# A nanobody against a Planotetraspora polyketide cyclase

The surface that this nanobody covered on a polyketide cyclase from Planotetraspora consisted mostly of loops, bordered by strands and part of a helix. It offered a nonpolar patch of phenylalanine, proline and valine, together with aspartates, a lysine and exposed backbone groups available for hydrogen bonding. All structures and effects on binding described here were computed predictions, and none was measured.

Target sequence: MSSPSLPEPVAAYLRAKRAHDSEGLVGTLTEDAVIIDDGNRHQGADAIRAWNDEASKKVRATYDVKEVKEAGGRTLVSVEVGGDFPGSPVVLGFEFTVDGDKISALTIAP

Starting nanobody: QVQLQESGGGLVQAGGSLRLSCAASGNISSIYVVGWYRQAPGKEREFVAAIFRSGRTKYADSVKGRFTISRDNAKNTVYLQMNSLKPEDTAVYYCASTSTTYWGQGTQVTVSS

Here is the predicted structure of the unmutated complex.
């Protein structure tokens, strides 16, 4: 079974995430993009930058793509997240909505 | 920085139950994940269970079906309910929000046959 390739903005997001590069990460997003992380909402560049900076301070996690699916106009990526936390590594679902060449929404959940 | 403190250990007969508590000094809902580890004499520390901020849980295979981790945000406490205890569960139990940092004193669980 072959996996579909990642849309370019999704691939760019994951590269920035792996590099702990909050400016690069925000660059992949639309102006009013929304990220929901475990039910916590972060909207817009300033909030998302702050969220990503804080997460990187707590854990310099690794992100390993395990599976990619396309469903209903969304890109679902299973990502193995590793780091200095109990129960590491853990597989999380990243559900991206792409709008043109940028990401307009992302939900991260188990 | 939120501090975590273990309690609730004790001596129990095989087949019995204990409930461990992991009390946080601050807002426990701000912690991405809280987990339990254990270390028996002469053995390496091993992962037991974790609860994520989302409510997702993860268990070591050796405790699945017997242990339940839960969180009470109002009490700033994570619990480990340990049922059907076995002598092999004898260890010092630690709670932590990381897997590599300083550990507290832990709480001793001793399961007699």

Residues were numbered sequentially along each chain, without an antibody numbering scheme. Each trial mutated the best design so far, called the template, and was compared with it.

## 1. p.Ser99Gly

With p.Ser99Gly in CDR3, the binder ended up with about the same predicted binding, and the template was retained. Ser99 had hydrogen-bonded to target Asp84 through both backbone and side chain. Glycine kept a backbone-to-backbone bond, while binder Thr98 shifted from target Asp84 to Val59 and Phe85. The serine hydroxyl therefore seemed dispensable.

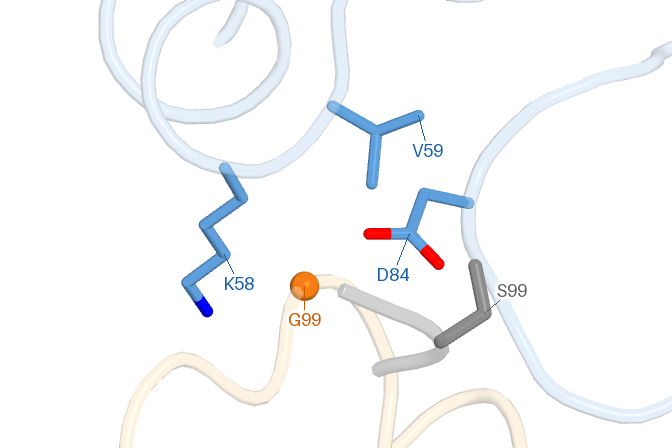
Mutation p.Ser99Gly near target Lys58, Val59 and Asp84, with the old binder laid onto the new pose (old side chain gray, new orange, target residues blue). Throughout, dashed lines are the polar contacts of just the one model drawn; the discussion ignores those that don't recur across predictions.

## 2. p.Phe52Val

The CDR2 mutation p.Phe52Val was expected to weaken binding greatly and was discarded. Phe52 had rested against target Phe85 and Val90. The variant could not be placed reliably on the target, possibly because valine was too short to reach across this nonpolar patch.

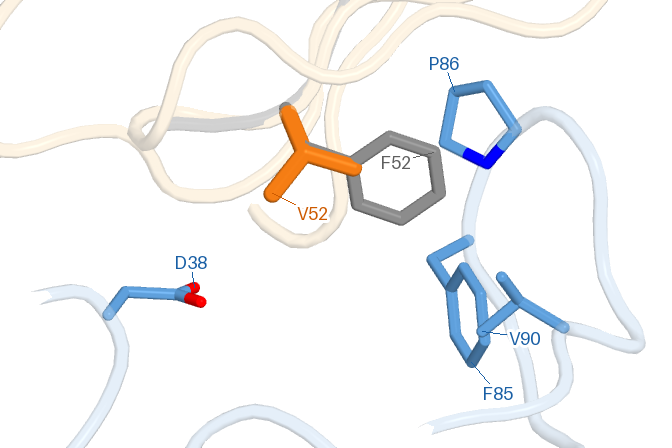
Mutation p.Phe52Val laid onto the earlier pose, beside target Asp38, Phe85, Pro86 and Val90.

## 3. p.Val33Pro + p.Phe52Trp + p.Ser99Gly

Together, p.Val33Pro + p.Phe52Trp + p.Ser99Gly pushed predicted binding sharply upward, and this design became the template. In CDR1, Pro33 kept valine's contacts with target Phe85 and Pro86. Trp52 lay against target Val90, and Gly99 held the backbone bond to target Asp84. Binder Ile31 also gained contacts with target Trp51, Glu54 and Ala55.

Proline may have stiffened CDR1, and tryptophan offered a broader nonpolar face. The glycine mutation had been neutral alone, but the gain could not be assigned to any one of the three.

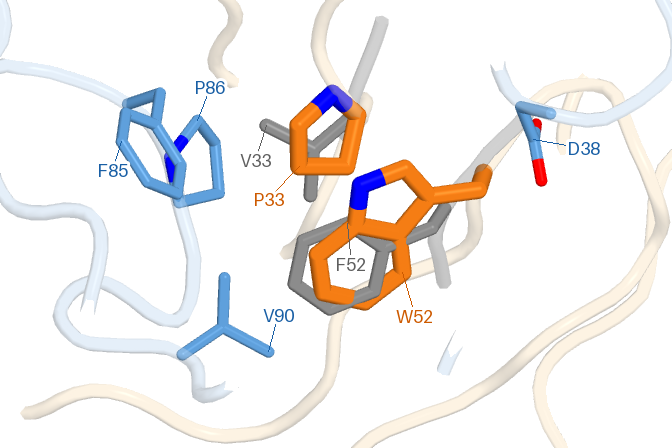
Mutations p.Phe52Trp and p.Val33Pro with target Asp38, Phe85, Pro86 and Val90.

## 4. p.Ser54Asn

As for p.Ser54Asn in CDR2, the binder ended up with far weaker predicted binding, and the template stood. Ser54 had hydrogen-bonded to target Asp38 through both its backbone and its hydroxyl. Asparagine merely leaned against that aspartate, suggesting that in this template the longer side chain disturbed the geometry of both bonds.

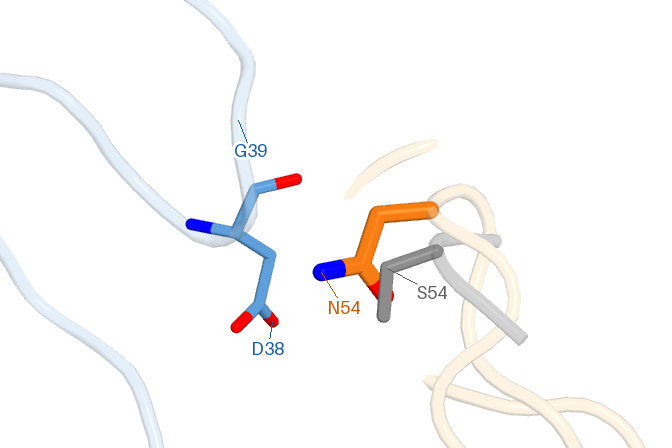
Mutation p.Ser54Asn beside target Asp38 and Gly39.

## 5. p.Tyr32Val

The CDR1 mutation p.Tyr32Val was expected to weaken binding severely and was not kept. Tyr32 had hydrogen-bonded to the backbone of target Ala55 and nestled against Ala55, Lys58, Val59 and Phe85 of the target. Valine made no lasting contact, presumably for lack of the ring's reach and its hydroxyl, and binder Ile31 lost touch with target Trp51.

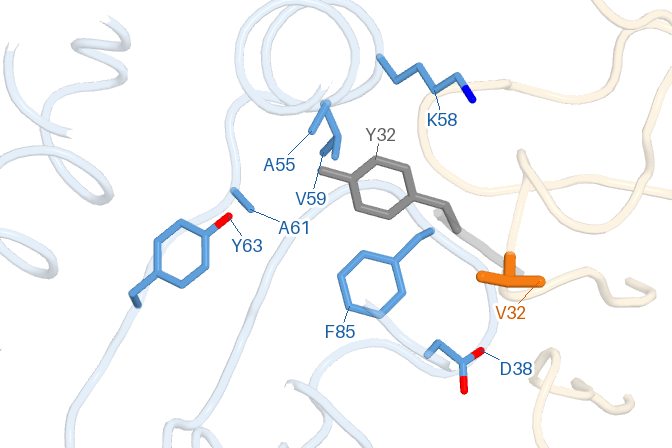
Mutation p.Tyr32Val among target residues including Ala55, Lys58, Val59 and Phe85.

## 6. p.Tyr32Lys

At the same position, p.Tyr32Lys pushed predicted binding downward, so tyrosine stayed. Lysine exchanged the ring's contacts for target Asp37 and Asp38, forming a salt bridge with Asp37. CDR2 gained contacts too, but binder Ile31 left target Trp51, Glu54 and Ala55. The new interactions may have partly repaid the lost packing, which would fit a smaller penalty than valine's.

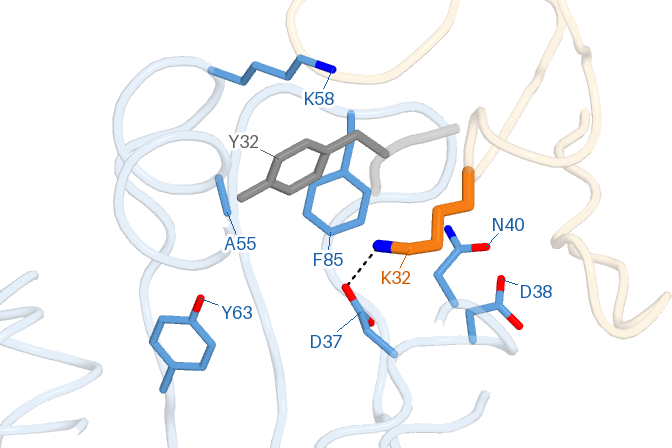
Mutation p.Tyr32Lys among target residues including Asp37, Asp38, Ala55 and Phe85.

## 7. p.Ile31Val

With p.Ile31Val in CDR1, modelled binding ended up about where it had been, and the template was unchanged. The shorter side chain kept target Ala55 but no longer reached Trp51 or Glu54. Binder Thr98 gained target Phe85, while binder Arg53 lost a hydrogen bond to target Asn40. Either isoleucine's extra reach mattered little or these changes offset one another.

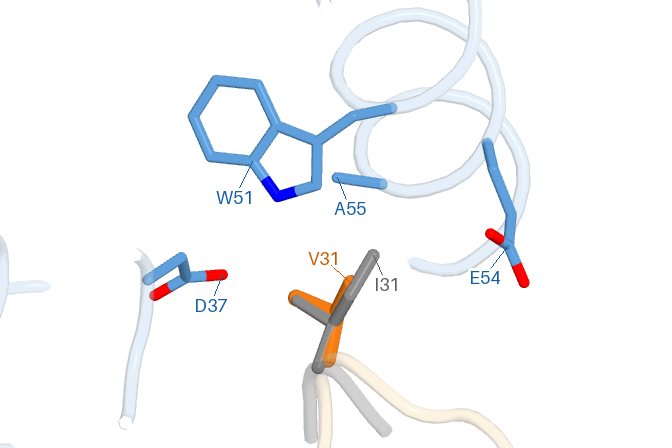
Mutation p.Ile31Val with target Asp37, Trp51, Glu54 and Ala55.

## 8. p.Ser97Glu

The CDR3 mutation p.Ser97Glu was expected to weaken binding greatly and was dropped. Ser97 had only grazed target Pro86. Glutamate formed a salt bridge with target Lys58, while binder Thr98 lost its contact with target Val59. The ion pair perhaps failed to repay the cost of accommodating a larger side chain and stripping water from its charge.

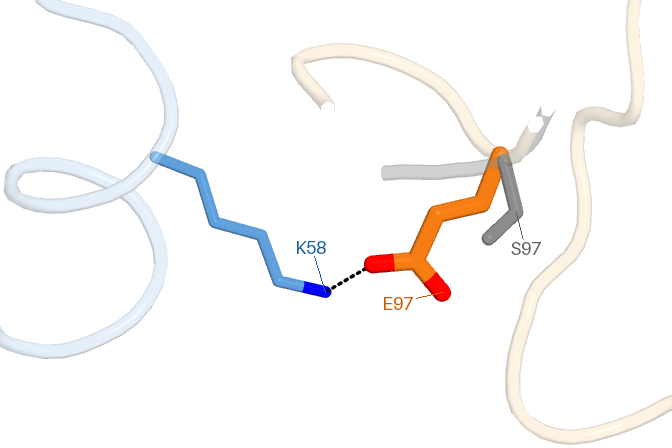
Mutation p.Ser97Glu and target Lys58, with the old binder laid onto the new pose.

## 9. p.Pro33Ala + p.Trp52Phe + p.Gly99Glu

In combination, p.Pro33Ala + p.Trp52Phe + p.Gly99Glu drove predicted binding far down, and none was carried forward. In the template, these positions had engaged target Phe85 and Pro86, Val90, and Asp84, respectively. No dependable arrangement of the complex emerged. Reduced nonpolar surface and a negative charge near target Asp84 were both plausible causes, but they could not be separated.

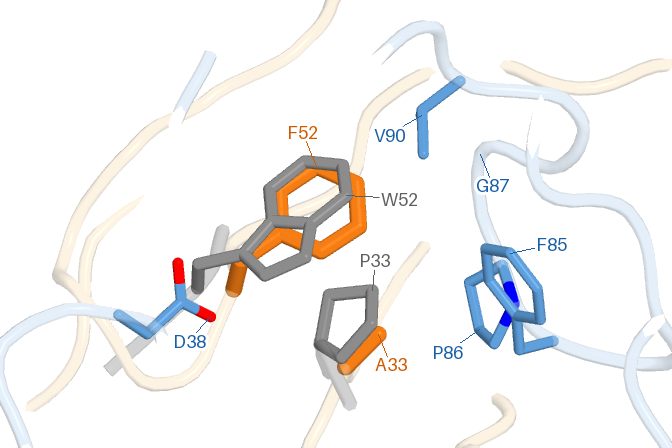
Mutations p.Trp52Phe and p.Pro33Ala with target Asp38, Phe85, Pro86, Gly87 and Val90.

## 10. p.Pro33Glu

As for p.Pro33Glu, the binder ended up with much poorer predicted binding, and proline was retained. Pro33 had sat against target Phe85 and Pro86, whereas the variant's placement was uncertain. Those nonpolar rings offered a carboxylate no partner, and losing proline's backbone restraint may have added to the cost.

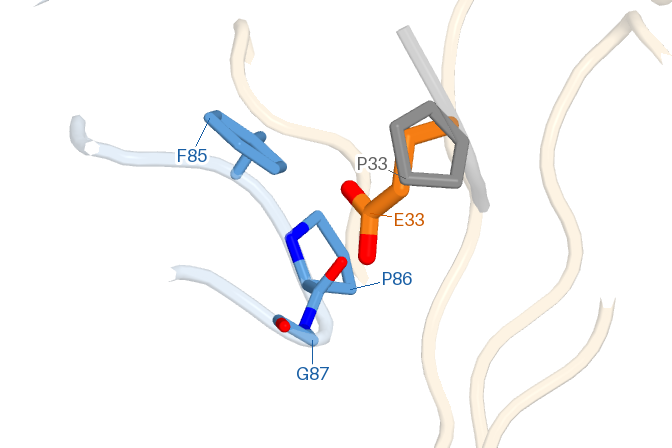
Mutation p.Pro33Glu laid onto the earlier pose, beside target Phe85, Pro86 and Gly87.

## 11. p.Thr98Ser

The CDR3 mutation p.Thr98Ser was expected to leave binding essentially as it was, and the template kept threonine. Thr98 had touched target Val59, while serine touched target Phe85. Trading one small contact for another suggested that threonine's methyl group was not essential.

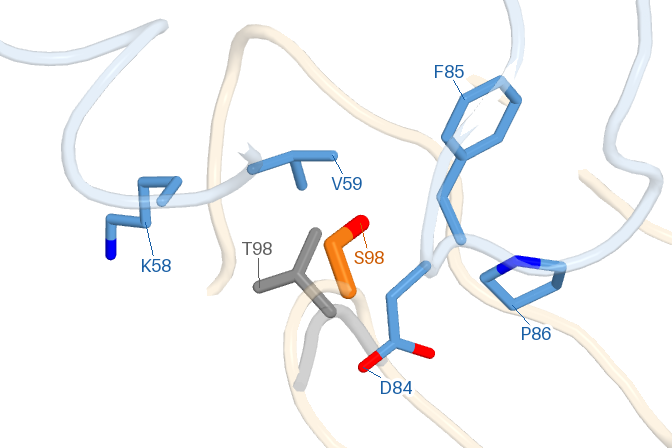
Mutation p.Thr98Ser with target Lys58, Val59, Asp84, Phe85 and Pro86.

## 12. p.Arg56Tyr

In CDR2, p.Arg56Tyr pushed predicted binding upward and entered the template. Both residues lay against target Pro110, but an aromatic face probably suited the proline ring better than a flexible, charged chain did. Binder Trp52 gained target Gly87 and Pro110, and the backbone of binder Ser29 hydrogen-bonded to target Asn40. Binder Ile31 lost target Trp51, Glu54 and Ala55, another sign that those contacts were expendable.

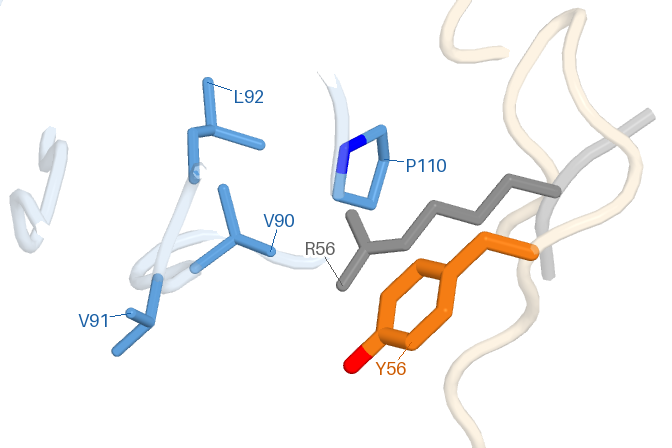
Mutation p.Arg56Tyr with target Val90, Val91, Leu92 and Pro110.

## 13. p.Trp52Ile

With p.Trp52Ile, the binder ended up far weaker in predicted binding, and tryptophan stayed. Its indole had spanned target Asp38, Gly87, Val90 and Pro110. Like valine earlier, isoleucine yielded no trustworthy model of the complex, implying that this position needed a broad, flat ring as well as hydrophobicity.

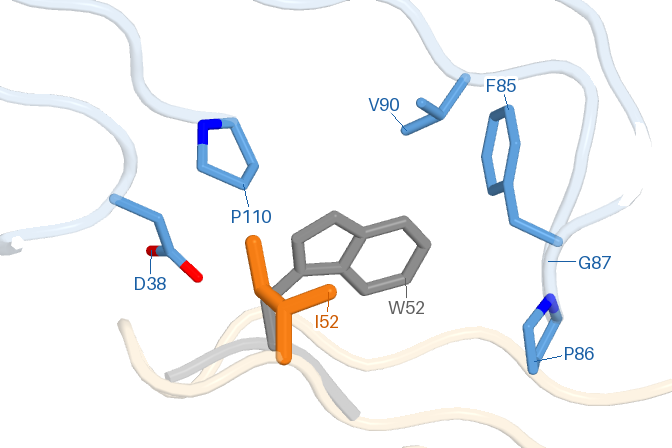
Mutation p.Trp52Ile laid onto the earlier pose, among target residues including Asp38, Gly87, Val90 and Pro110.

## 14. p.Arg53Tyr + p.Lys58Phe + p.Thr98Ile

The combination p.Arg53Tyr + p.Lys58Phe + p.Thr98Ile was expected to weaken binding severely and was set aside. In CDR2, binder Arg53 had hydrogen-bonded to target Asp38, Gly39 and Asn40, and binder Lys58 to the backbone of target Gly87 and Pro89. Binder Thr98 had touched target Val59 and Phe85. The variant had no well-defined position on the target. Replacing two long hydrogen-bond donors with rings was a plausible cause, although none of the three mutations was tested alone.

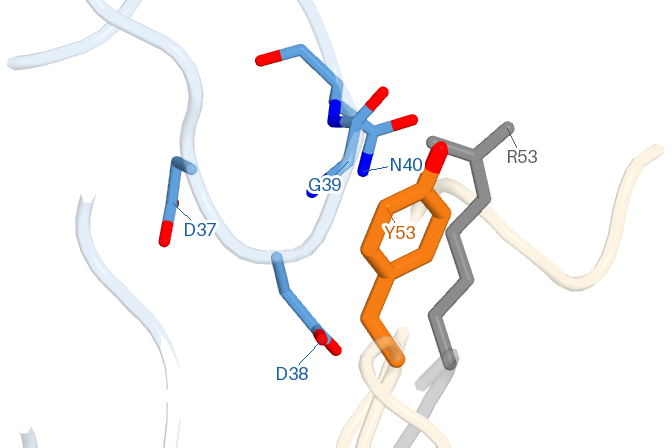
Mutation p.Arg53Tyr laid onto the earlier pose, beside target Asp37, Asp38, Gly39 and Asn40.

## 15. p.Trp52Tyr + p.Tyr56Arg + p.Thr100Asn

Taken together, p.Trp52Tyr + p.Tyr56Arg + p.Thr100Asn sent predicted binding steeply downward, leaving the template in place. Tyr52 only brushed target Asp38 and Val90, and Arg56 still met target Pro110. In CDR3, Asn100 grazed target Asp84, where threonine had made no stable contact. Binder Ser29 and Arg53 lost hydrogen bonds to target Asn40 and Gly39, respectively, and binder Phe47 lost target Pro86. Reversing the earlier gain at position 56 probably contributed, as may the smaller ring at 52.

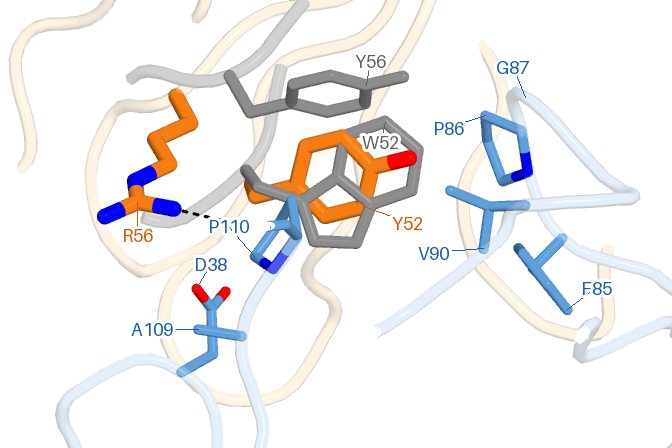
Mutations p.Trp52Tyr and p.Tyr56Arg among target residues including Asp38, Pro86, Val90 and Pro110.

## 16. p.Ser54Asn

When p.Ser54Asn was tried on the current template, the binder ended up with better predicted binding, and the mutation was kept. Here Ser54 had bonded to target Asp38 through its backbone alone. Asparagine preserved that bond and added a contact with target Pro110.

The template of trial 4, where the same mutation had been very costly, differed only in having arginine at position 56. Tyr56 had apparently adjusted the seating of CDR2, so that there was no hydroxyl bond to lose and target Pro110 lay within reach.

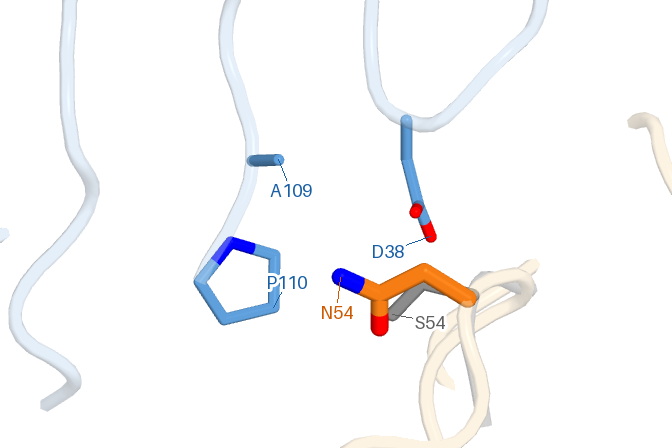
Mutation p.Ser54Asn with target Asp38, Ala109 and Pro110.

## 17. p.Ala50Glu

The CDR2 mutation p.Ala50Glu was expected to weaken binding greatly and was rejected. The methyl group of Ala50 had fitted against target Pro86. No reliable complex was obtained with glutamate, which was probably too large and too polar for that space.

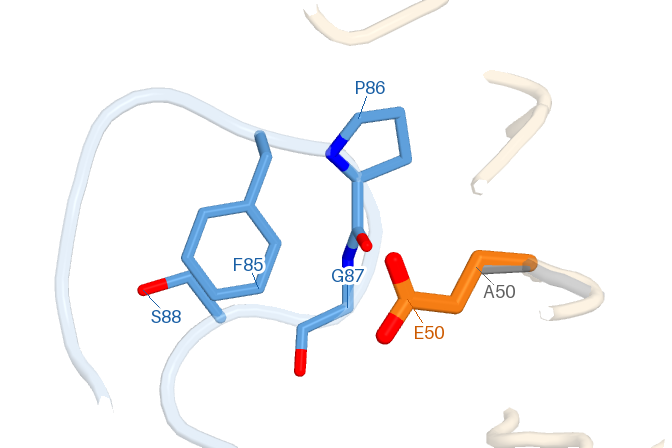
Mutation p.Ala50Glu laid onto the earlier pose, beside target Phe85, Pro86, Gly87 and Ser88.

## The final design and the target's preferences

The best design came from trial 16 and carried p.Val33Pro + p.Phe52Trp + p.Ser54Asn + p.Arg56Tyr + p.Ser99Gly. It was predicted to bind far better than the starting nanobody, and its interface was modelled with confidence.

Final sequence: QVQLQESGGGLVQAGGSLRLSCAASGNISSIYPVGWYRQAPGKEREFVAAIWRNGYTKYADSVKGRFTISRDNAKNTVYLQMNSLKPEDTAVYYCASTGTTYWGQGTQVTVSS

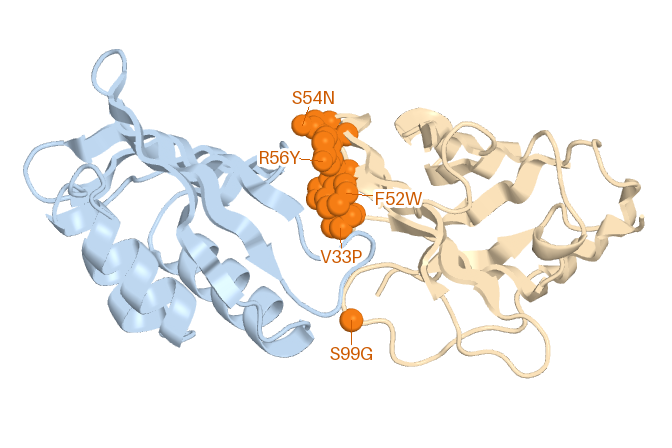
The whole final complex, with the target pale blue, the binder pale orange and the side chains that differ from the start as orange spheres.

The predictions favored a close nonpolar fit around target Phe85, Pro86, Val90 and Pro110. On the binder, this meant a broad indole at 52, tyrosine at 56, compact Pro33 and small Ala50, with framework Tyr37 and Phe47 also meeting target Pro86.

Around this core, the favored design made hydrogen bonds from binder Arg53 to the target loop spanning Asp38 to Asn40, and from binder Lys58 to the backbone of target Gly87 and Pro89. The binder's backbone at 29, 54 and 99 engaged target Asn40, Asp38 and Asp84, respectively. The preferred side chain at 54 depended on its neighbor: serine with Arg56, asparagine with Tyr56. Binder Tyr32 was preferred to both replacements when tested, although it was not among the final contacts, while positions 31, 98 and 99 tolerated slightly smaller residues.

The predictions disfavored branched aliphatic residues at binder position 52 and glutamate at 33, 50 or 97. New salt bridges from 32 and 97 both accompanied weaker predicted binding, so on this surface an added charge pair appeared to be worth less than the close fit it disturbed.